# Nanobody variants against a DUF4258 domain-containing protein

The target was a DUF4258 domain-containing protein from the Patescibacteria group.

Target sequence: MIIVERKPEKILWTEHSKRKMRYYRLSEGKVLRVLRRPDRKEEGIAPKTIAVMQKSGTKKRPTEIWMMYQIKNEKLRKVIIISAWRYPGISPIGEKLPIPIDILEELSDLIN

Starting nanobody, numbered sequentially rather than by an antibody scheme: QVQLVESGGGVVQPGRSLRLSCAASGFLLSLSRMGWYRQAPGKQRELVASILPYYGNTNYADSVKGRFTISRDNSKNTMYLQMNSLKPEDTAVYYCAKISRRGSGEEYTYWGQGTQVTVSS

Folding the sequences together gives this model.
């Protein structure tokens, strides 16, 4: 299988994602690095969404940086950044995403 | 626009079962804090059962624990309340509810119009 990495032509940042990025001290560059070079990729919390993660922190205090996005238009490579957060620890593979409750509640009104 | 439509109420004899449905639109039910409430004549509206967003943990009022089961079908954007071993004390209007938080942290509840459940001998 040939995997072709494509740069997004247009990145749309929701107001929710901007607010969470400020809260978690995540730059646009850092979030985009997680998007482009994830350590793990999962189905998102809703249809047509994708969640990706990079390991962060130290061996003594491991953390994860997560972001969630939707591909709006594959031909135009439009990507909507839905949310981003930090997880304190190592999330188990095969279980539900480690999404903070406040993010889940805010997204319930915005996804559709 | 958030819409909640309850159905499945009716008149039944004690000891029988009913299944209530709440069809949701305008939001993803699976990502919302949802609950069933009921209000009997002359009484305050009370929580019957709730289900957490995404993770799906449930909680029940003591008066219905073991008899009622809340569930959801994410593919149909629908929440259910299975009511077994019904008692006259369960007679009430049952409401589907979505509990939301505003940007300020203030909670606000969206209600359906309700469905009547009457348990009579």
């Amino acid at each position: 299988m040939i995997i072709v990495e494509r740069k997004p032509e247009k990145i749309l940042w929701t107001e929710h994602s901007k607010r969470k990025m400020r809260y978690y001290r995540l730059s646009e560059g850092k979030v985009l690095r997680v998007l482009r070079r994830p350590d793990r990729k999962e189905e998102g919390i809703a249809p047509k969404t994708i969640a990706v993660m990079q390991k962060s922190g130290t061996k003594k205090r491991p953390t994860e940086i997560w972001m969630m996005y939707q591909i709006k238009n594959e031909k135009l490579r439009k990507v909507i950044i839905i949310s981003a957060w930090r997880y304190p620890g190592i999330s188990p593979i095969g279980e539900k995403l480690p999404i903070p409750i406040d993010i889940l509640e805010e997204l319930s009104d915005l996804i559709n | 626009q958030v819409q909640l439509v309850e159905s499945g109420g009716g008149v039944v004899q004690p000891g029988r079962s009913l299944r209530l449905s709440c069809a949701a639109s305008g939001f993803l039910l699976s990502l919302s804090r949802m609950g069933w409430y009921r209000q009997a004549p002359g009484k305050q509206r009370e929580l019957v059962a709730s289900i957490l967003p995404y993770y799906g943990n449930t909680n029940y009022a003591d008066s219905v624990k073991g008899r009622f089961t809340i569930s959801r079908d994410n593919s149909k954007n629908t929440m259910y309340l299975q009511m077994n071993s019904l008692k006259p004390e369960d007679t009430a209007v049952y409401y589907c509810a979505k509990i939301s938080r505003r940007g300020s942290g203030e909670e606000y509840t969206y209600w359906g119009q309700g469905t009547q459940v009457t348990v009579s001998s």

Nothing was measured at the bench; all structures and effects on binding are a model's predictions.

## 1. Y55E and R101Y

Together, Y55E and R101Y left predicted affinity about level, and the starting design remained the parent sequence. In CDR2, Y55 had lain against target K96 and L104 and hydrogen-bonded to the backbone of L97 and I99; glutamate only grazed that patch. In CDR3, Y101 traded a salt bridge to target E105 for packing against E105 and E106 and a backbone hydrogen bond to D109. Binder R33, Y54 and S104 also gained contacts, so gains may have offset losses.

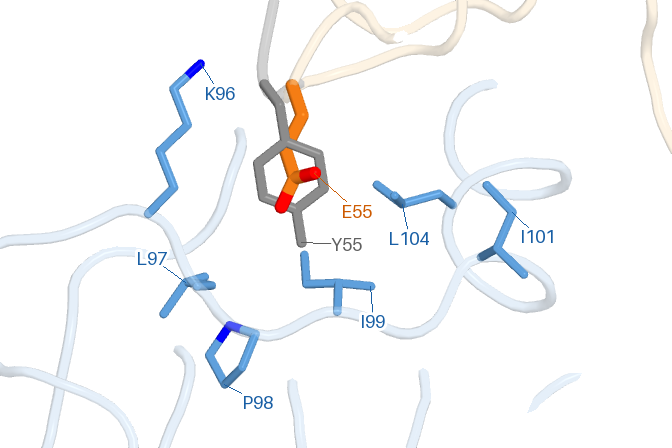
Y55E, with the old side chain gray, the new one orange, and target residues including K96, L97, I99 and L104 blue. In every panel, a dashed line is a polar contact in that particular model; the discussion ignores those that don't recur across predictions.

## 2. L31W

The modelled interaction got weaker with L31W. This CDR1 leucine had rested on target I45, and the tryptophan candidate could not be placed reliably. An indole may simply be too bulky for that spot.

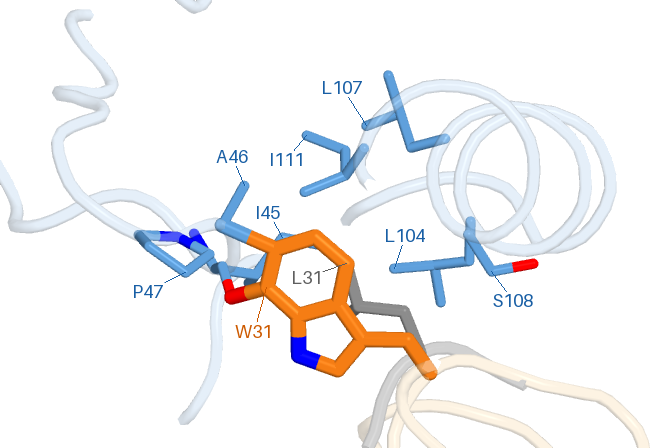
L31W beside target I45, L104, L107, S108 and I111.

## 3. Y54F and R101L

Pairing Y54F with R101L was predicted to be harmful. In CDR2, Y54 had packed against target I45, K96, L97 and L104 while hydrogen-bonding to the L97 backbone. Phenylalanine lacks its hydroxyl, and leucine cannot reproduce the salt bridge from binder R101 to target E105. Either loss could have mattered, and there was no dependable structure to inspect.

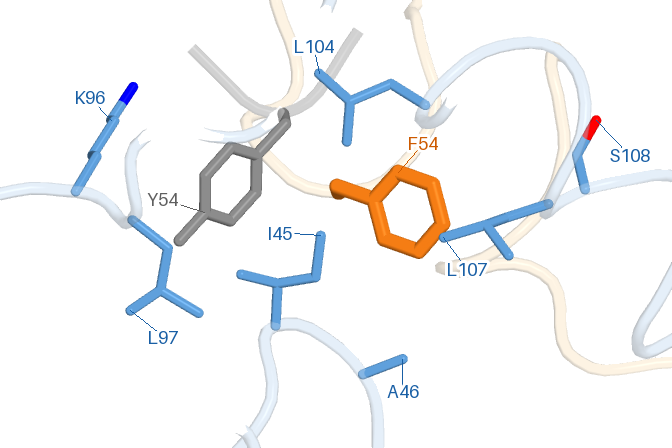
Y54F with target I45, K96, L97 and L104.

## 4. L28H and Y54F

Predicted affinity fell with L28H and Y54F. In CDR1, L28 had leaned on target N112, and the new binding geometry was uncertain. Two weaker candidates now shared Y54F, which cast suspicion on the missing hydroxyl, although neither tested it alone.

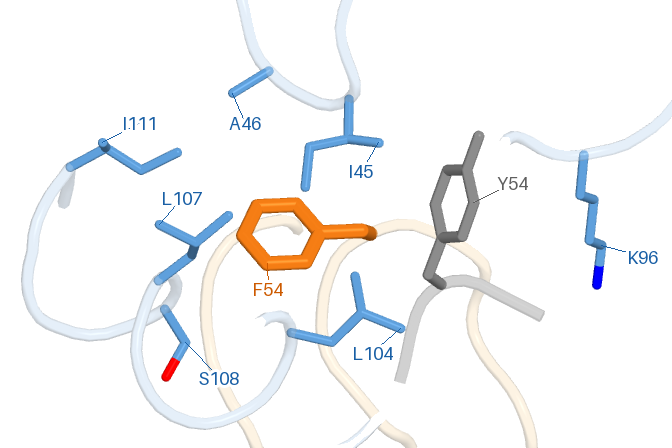
Y54F amid target I45, A46, K96, L104 and L107.

## 5. L28K and T58I

L28K with T58I was predicted to be harmless, but offered no gain and was not kept. Lysine lay against target N112 as leucine had, suggesting some latitude at binder position 28. Position 58, in CDR2, had no lasting contact with the target as either threonine or isoleucine.

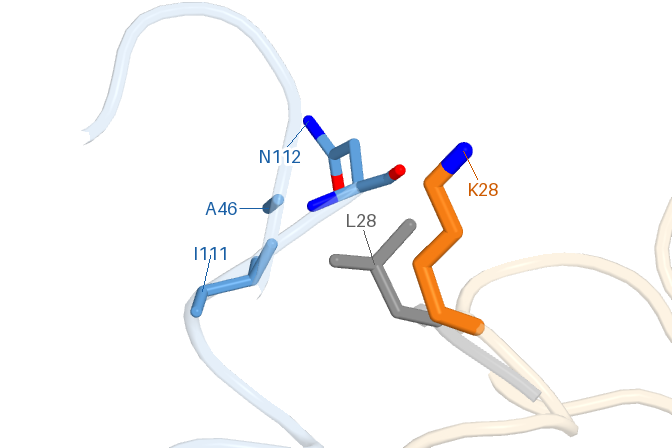
L28K near target A46, I111 and N112.

## 6. G26L and Y55L

Combining G26L and Y55L was expected to hurt. G26, in CDR1, had only brushed target N112, whereas Y55 had hydrogen-bonded to the target backbone at L97 and I99. A leucine side chain offers no hydrogen bonds, a plausible cause, but this double edit gave no trustworthy pose to check.

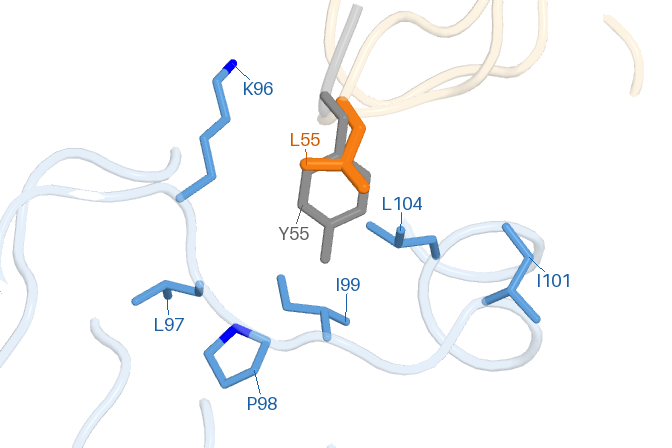
Y55L alongside target K96, L97, I99 and L104.

## 7. Y54M and Y55D

With Y54M and Y55D, predicted affinity fell sharply. Both rings that had covered target K96 and L104 were gone, and the model settled on no clear binding mode. A flexible thioether and a short carboxylate probably could not replace the tyrosines' combination of broad packing and backbone hydrogen bonding.

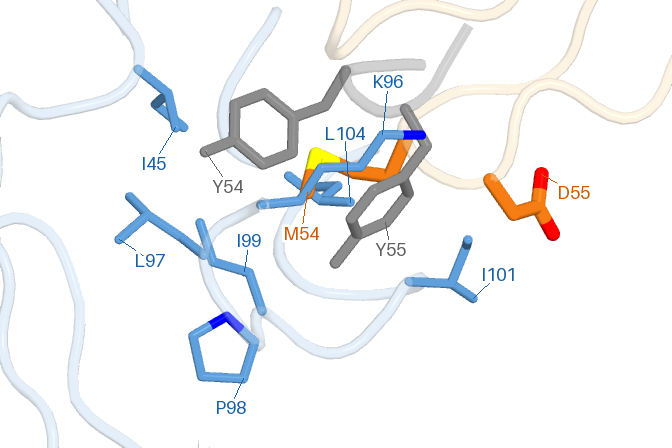
Y54M and Y55D with target I45, K96, L97, I99 and L104.

## 8. P53Q and Y54D

The modelled interaction became much weaker with P53Q and Y54D. Both original CDR2 residues had packed against target L104. Aspartate would bring charge into a largely hydrophobic patch, and losing proline might loosen the loop, though without a reliable pose both ideas remained conjecture.

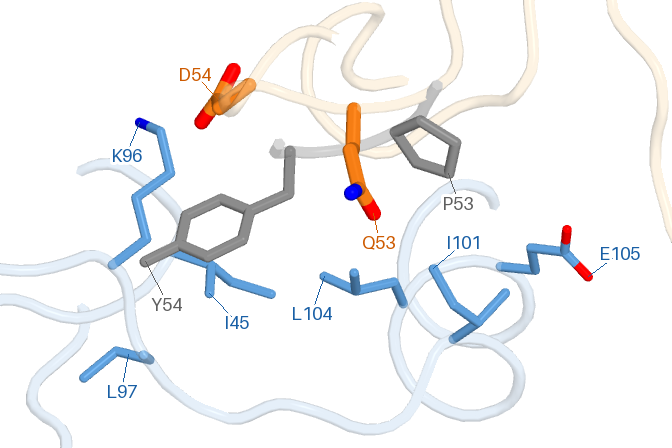
P53Q and Y54D laid onto the parent sequence's pose, with target I45, K96, L97 and L104.

## 9. L28I and Y55S

The candidate carrying L28I and Y55S had lower predicted affinity. Its placement on the target was unresolved. Isoleucine was a conservative change beside target N112, so the likelier culprit was serine, which keeps a hydroxyl but lacks the ring that had met target K96 and L104.

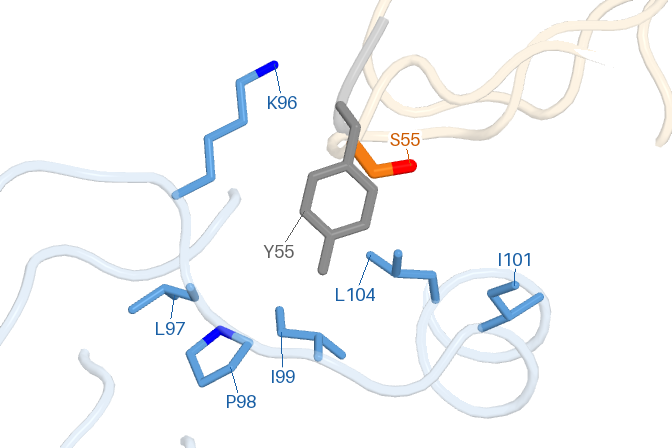
Y55S near target K96, L97, I99 and L104.

## 10. G26L and S100H

G26L and S100H made little difference to the modelled interaction, and the parent sequence stood. In CDR3, H100 formed a hydrogen bond to target D109, but neighbouring R101 lost its salt bridge to target E105, perhaps an even trade. L26 only skimmed target N112, as glycine had. Its tolerance here pointed toward Y55L as the trouble in candidate 6.

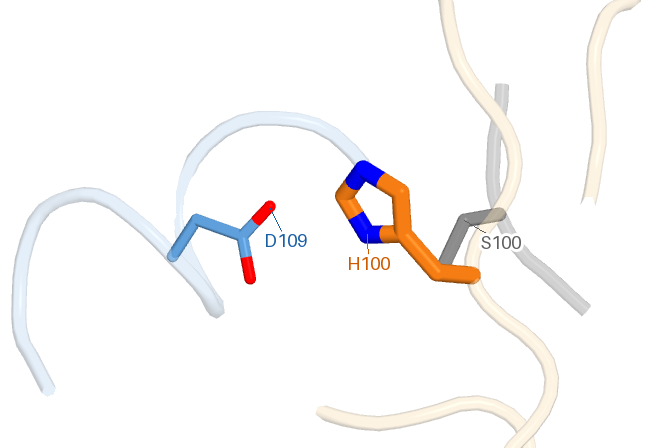
S100H and target D109.

## 11. L31I

Predicted affinity rose sharply with L31I, and this candidate became the parent sequence. Leucine had packed only against target I45; isoleucine kept that contact and added S108 and I111. In CDR3, K98 gained a hydrogen bond to target S108, and R101 now packed against target E105.

The two side chains are isomers, so the difference presumably lay in shape. Branching nearer the backbone seemed to fit the surface between the target's I45 loop and its helix, where the larger tryptophan had been predicted to hurt.

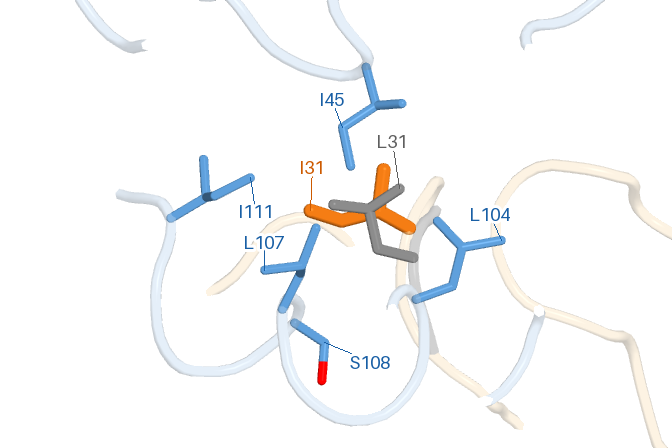
L31I among target I45, L104, L107, S108 and I111.

## 12. R33S and P53L

R33S and P53L together were predicted to be helpful, and both were carried forward. In CDR1, S33 replaced arginine's salt bridge to target E105 with a hydrogen bond and packing against the same residue. P53 had been touching target I101 and L104, whereas L53 made no persistent contact.

Elsewhere, I31 gave up target I111 for L104 and L107, and L28 formed a backbone-to-backbone hydrogen bond with target S108. The smaller serine may have let CDR1 settle against the helix, though removing proline could also have contributed.

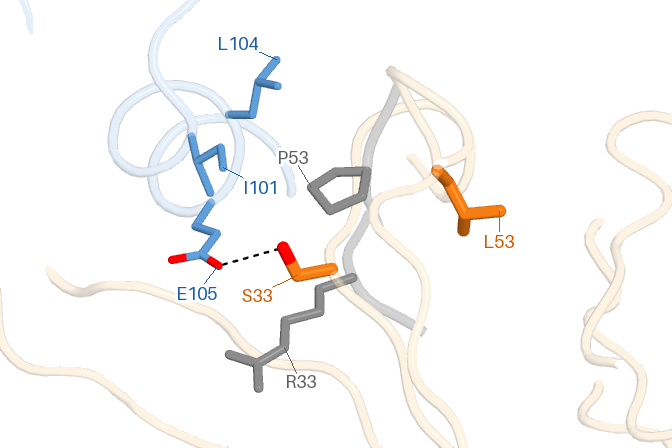
R33S and P53L with target I101, L104 and E105.

## 13. S33H and Y55R

S33H with Y55R was expected to hurt badly. Histidine lost serine's hold on target E105, while arginine kept the hydrogen bond to the target L97 backbone but lost the one to I99 and the packing against K96 and L104. The nanobody shifted, and despite a few new contacts, the recent gains at binder L28 and I31 were undone. Either edit might have unseated CDR1.

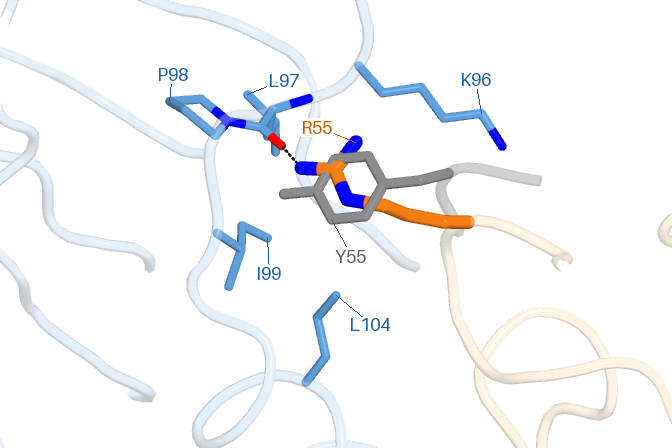
Y55R beside target K96, L97, I99 and L104.

## 14. I31R and Y54W

A large fall in predicted affinity followed I31R and Y54W. Binder I31 and Y54 had shared a hydrophobic surface around target I45 and L104, and no convincing complex emerged after their replacement. A long cation would probably suit that surface poorly, and tryptophan would add bulk while removing the hydroxyl.

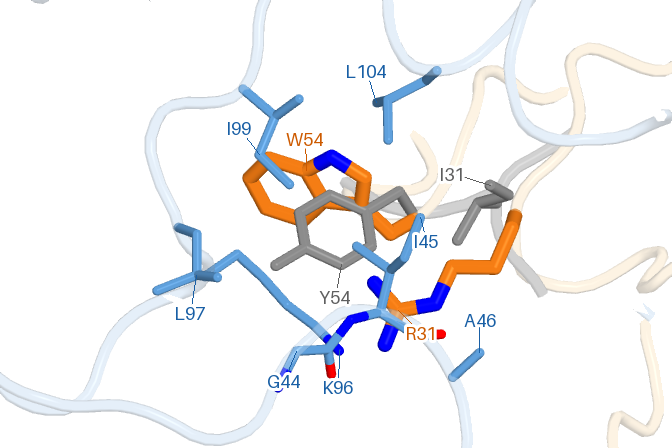
I31R and Y54W laid onto the parent sequence's pose, with target I45, K96, L97, I99 and L104.

## 15. L28Y and Y55R

L28Y and Y55R made the modelled interaction far weaker. Y28 spread across target A46, P47, I111 and N112 but lost the backbone hydrogen bond to S108, and R55 scarcely reached target K96. Binder I31 slipped off target L104 and L107, and S33 lost its hydrogen bond to target E105. The resemblance to candidate 13 implicated the shared Y55R, without isolating it.

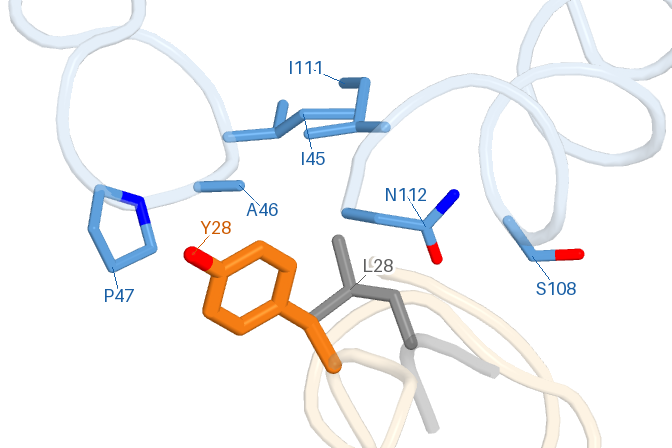
L28Y with target A46, P47, S108, I111 and N112.

## 16. R102Y and G103Y

The CDR3 edits R102Y and G103Y were predicted to be very harmful. Position 102 still only grazed target E106, and Y103 kept glycine's backbone hydrogen bond to target R19 while adding packing against E15 and L110. These contacts did not explain the result. Lost loop flexibility, or one less positive charge near an acidic helix, might have played a part.

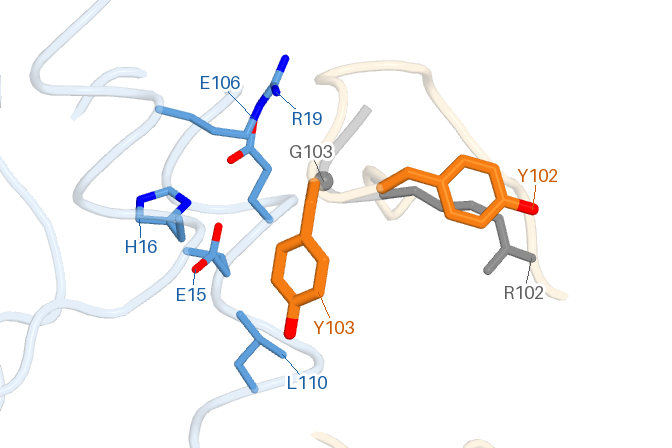
R102Y and G103Y near target E15, R19, E106 and L110.

## 17. E107T and Y108F

With E107T and Y108F the modelled interaction got stronger, and both entered the parent sequence. Neither CDR3 position had held a steady contact before; now T107 lightly touched target E105, and F108 target D109. Such slight contacts hardly accounted for the gain. Removing a negative charge near these acidic residues may have eased repulsion, but the edits were not tested separately.

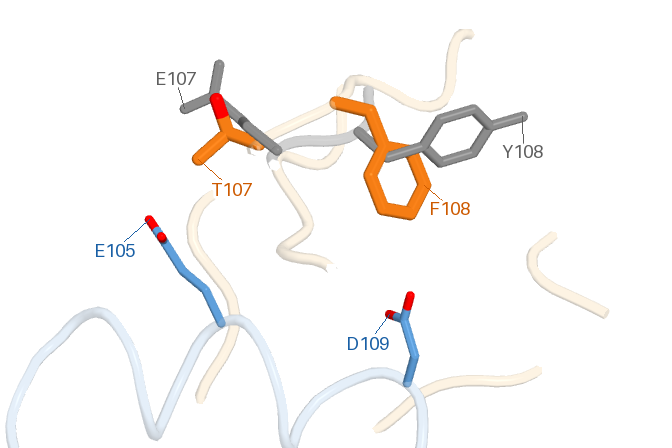
E107T and Y108F with target E105 and D109.

## 18. G26K

Predicted affinity was essentially unchanged by G26K, which was not adopted. Glycine had been in marginal contact with target D109 and N112, and lysine found no stable partner, as might be expected at the rim of an interface.

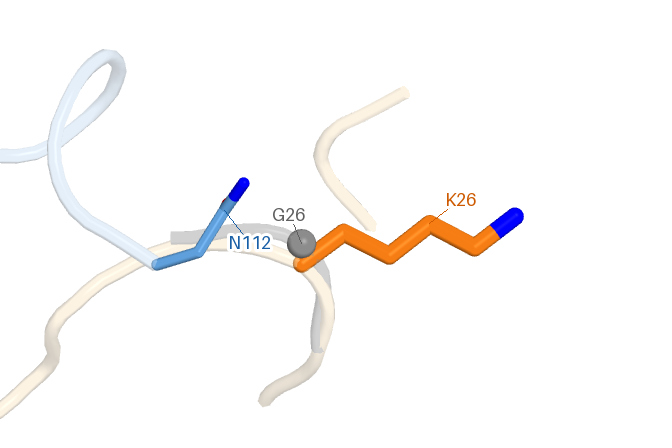
G26K and target N112.

## The final design and what the target favors

Candidate 17 was the best overall, carrying L31I, R33S, P53L, E107T and Y108F. Its predicted binding was far stronger than that of the starting nanobody, and its interface was modelled with confidence.

Final sequence: QVQLVESGGGVVQPGRSLRLSCAASGFLLSISSMGWYRQAPGKQRELVASILLYYGNTNYADSVKGRFTISRDNSKNTMYLQMNSLKPEDTAVYYCAKISRRGSGETFTYWGQGTQVTVSS

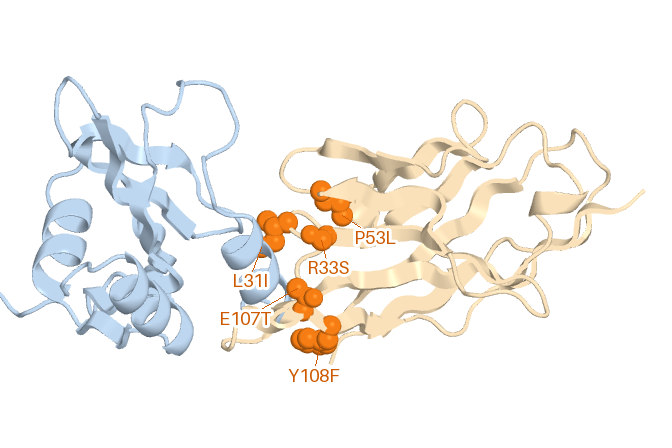
The final complex, with the target pale blue, the binder pale orange and the side chains that differ from the start as orange spheres.

The predictions favored a well-fitted hydrophobic centre around target I45 and L104. Isoleucine at binder position 31 covered these residues along with L107 and S108, and was the only edit that raised predicted affinity when tested alone. Beside it, binder Y54 and Y55 combined aromatic packing with hydrogen bonds to the target backbone at L97 and I99. Every candidate replacing Y54 was predicted to bind more weakly, as was every one replacing Y55 except Y55E with R101Y. All were double edits, so the preference for tyrosine rested on a pattern.

Along the target's acidic helix, the predictions favored polar and basic partners: binder S33 and R101 for target E105, binder K98 for S108 and D109, and binder S100 for D109. Binder L28 contributed a backbone hydrogen bond to target S108, while positions 26 and 58 appeared to matter little.

The models argued against tryptophan at binder position 31 and, less cleanly, against arginine there, replacing the CDR2 tyrosines, or putting tyrosines at both 102 and 103. Large aromatic side chains at the edges added contacts in candidates whose predicted affinity nonetheless fell sharply, so the predictions favored a snug central fit over extra bulk at the rim.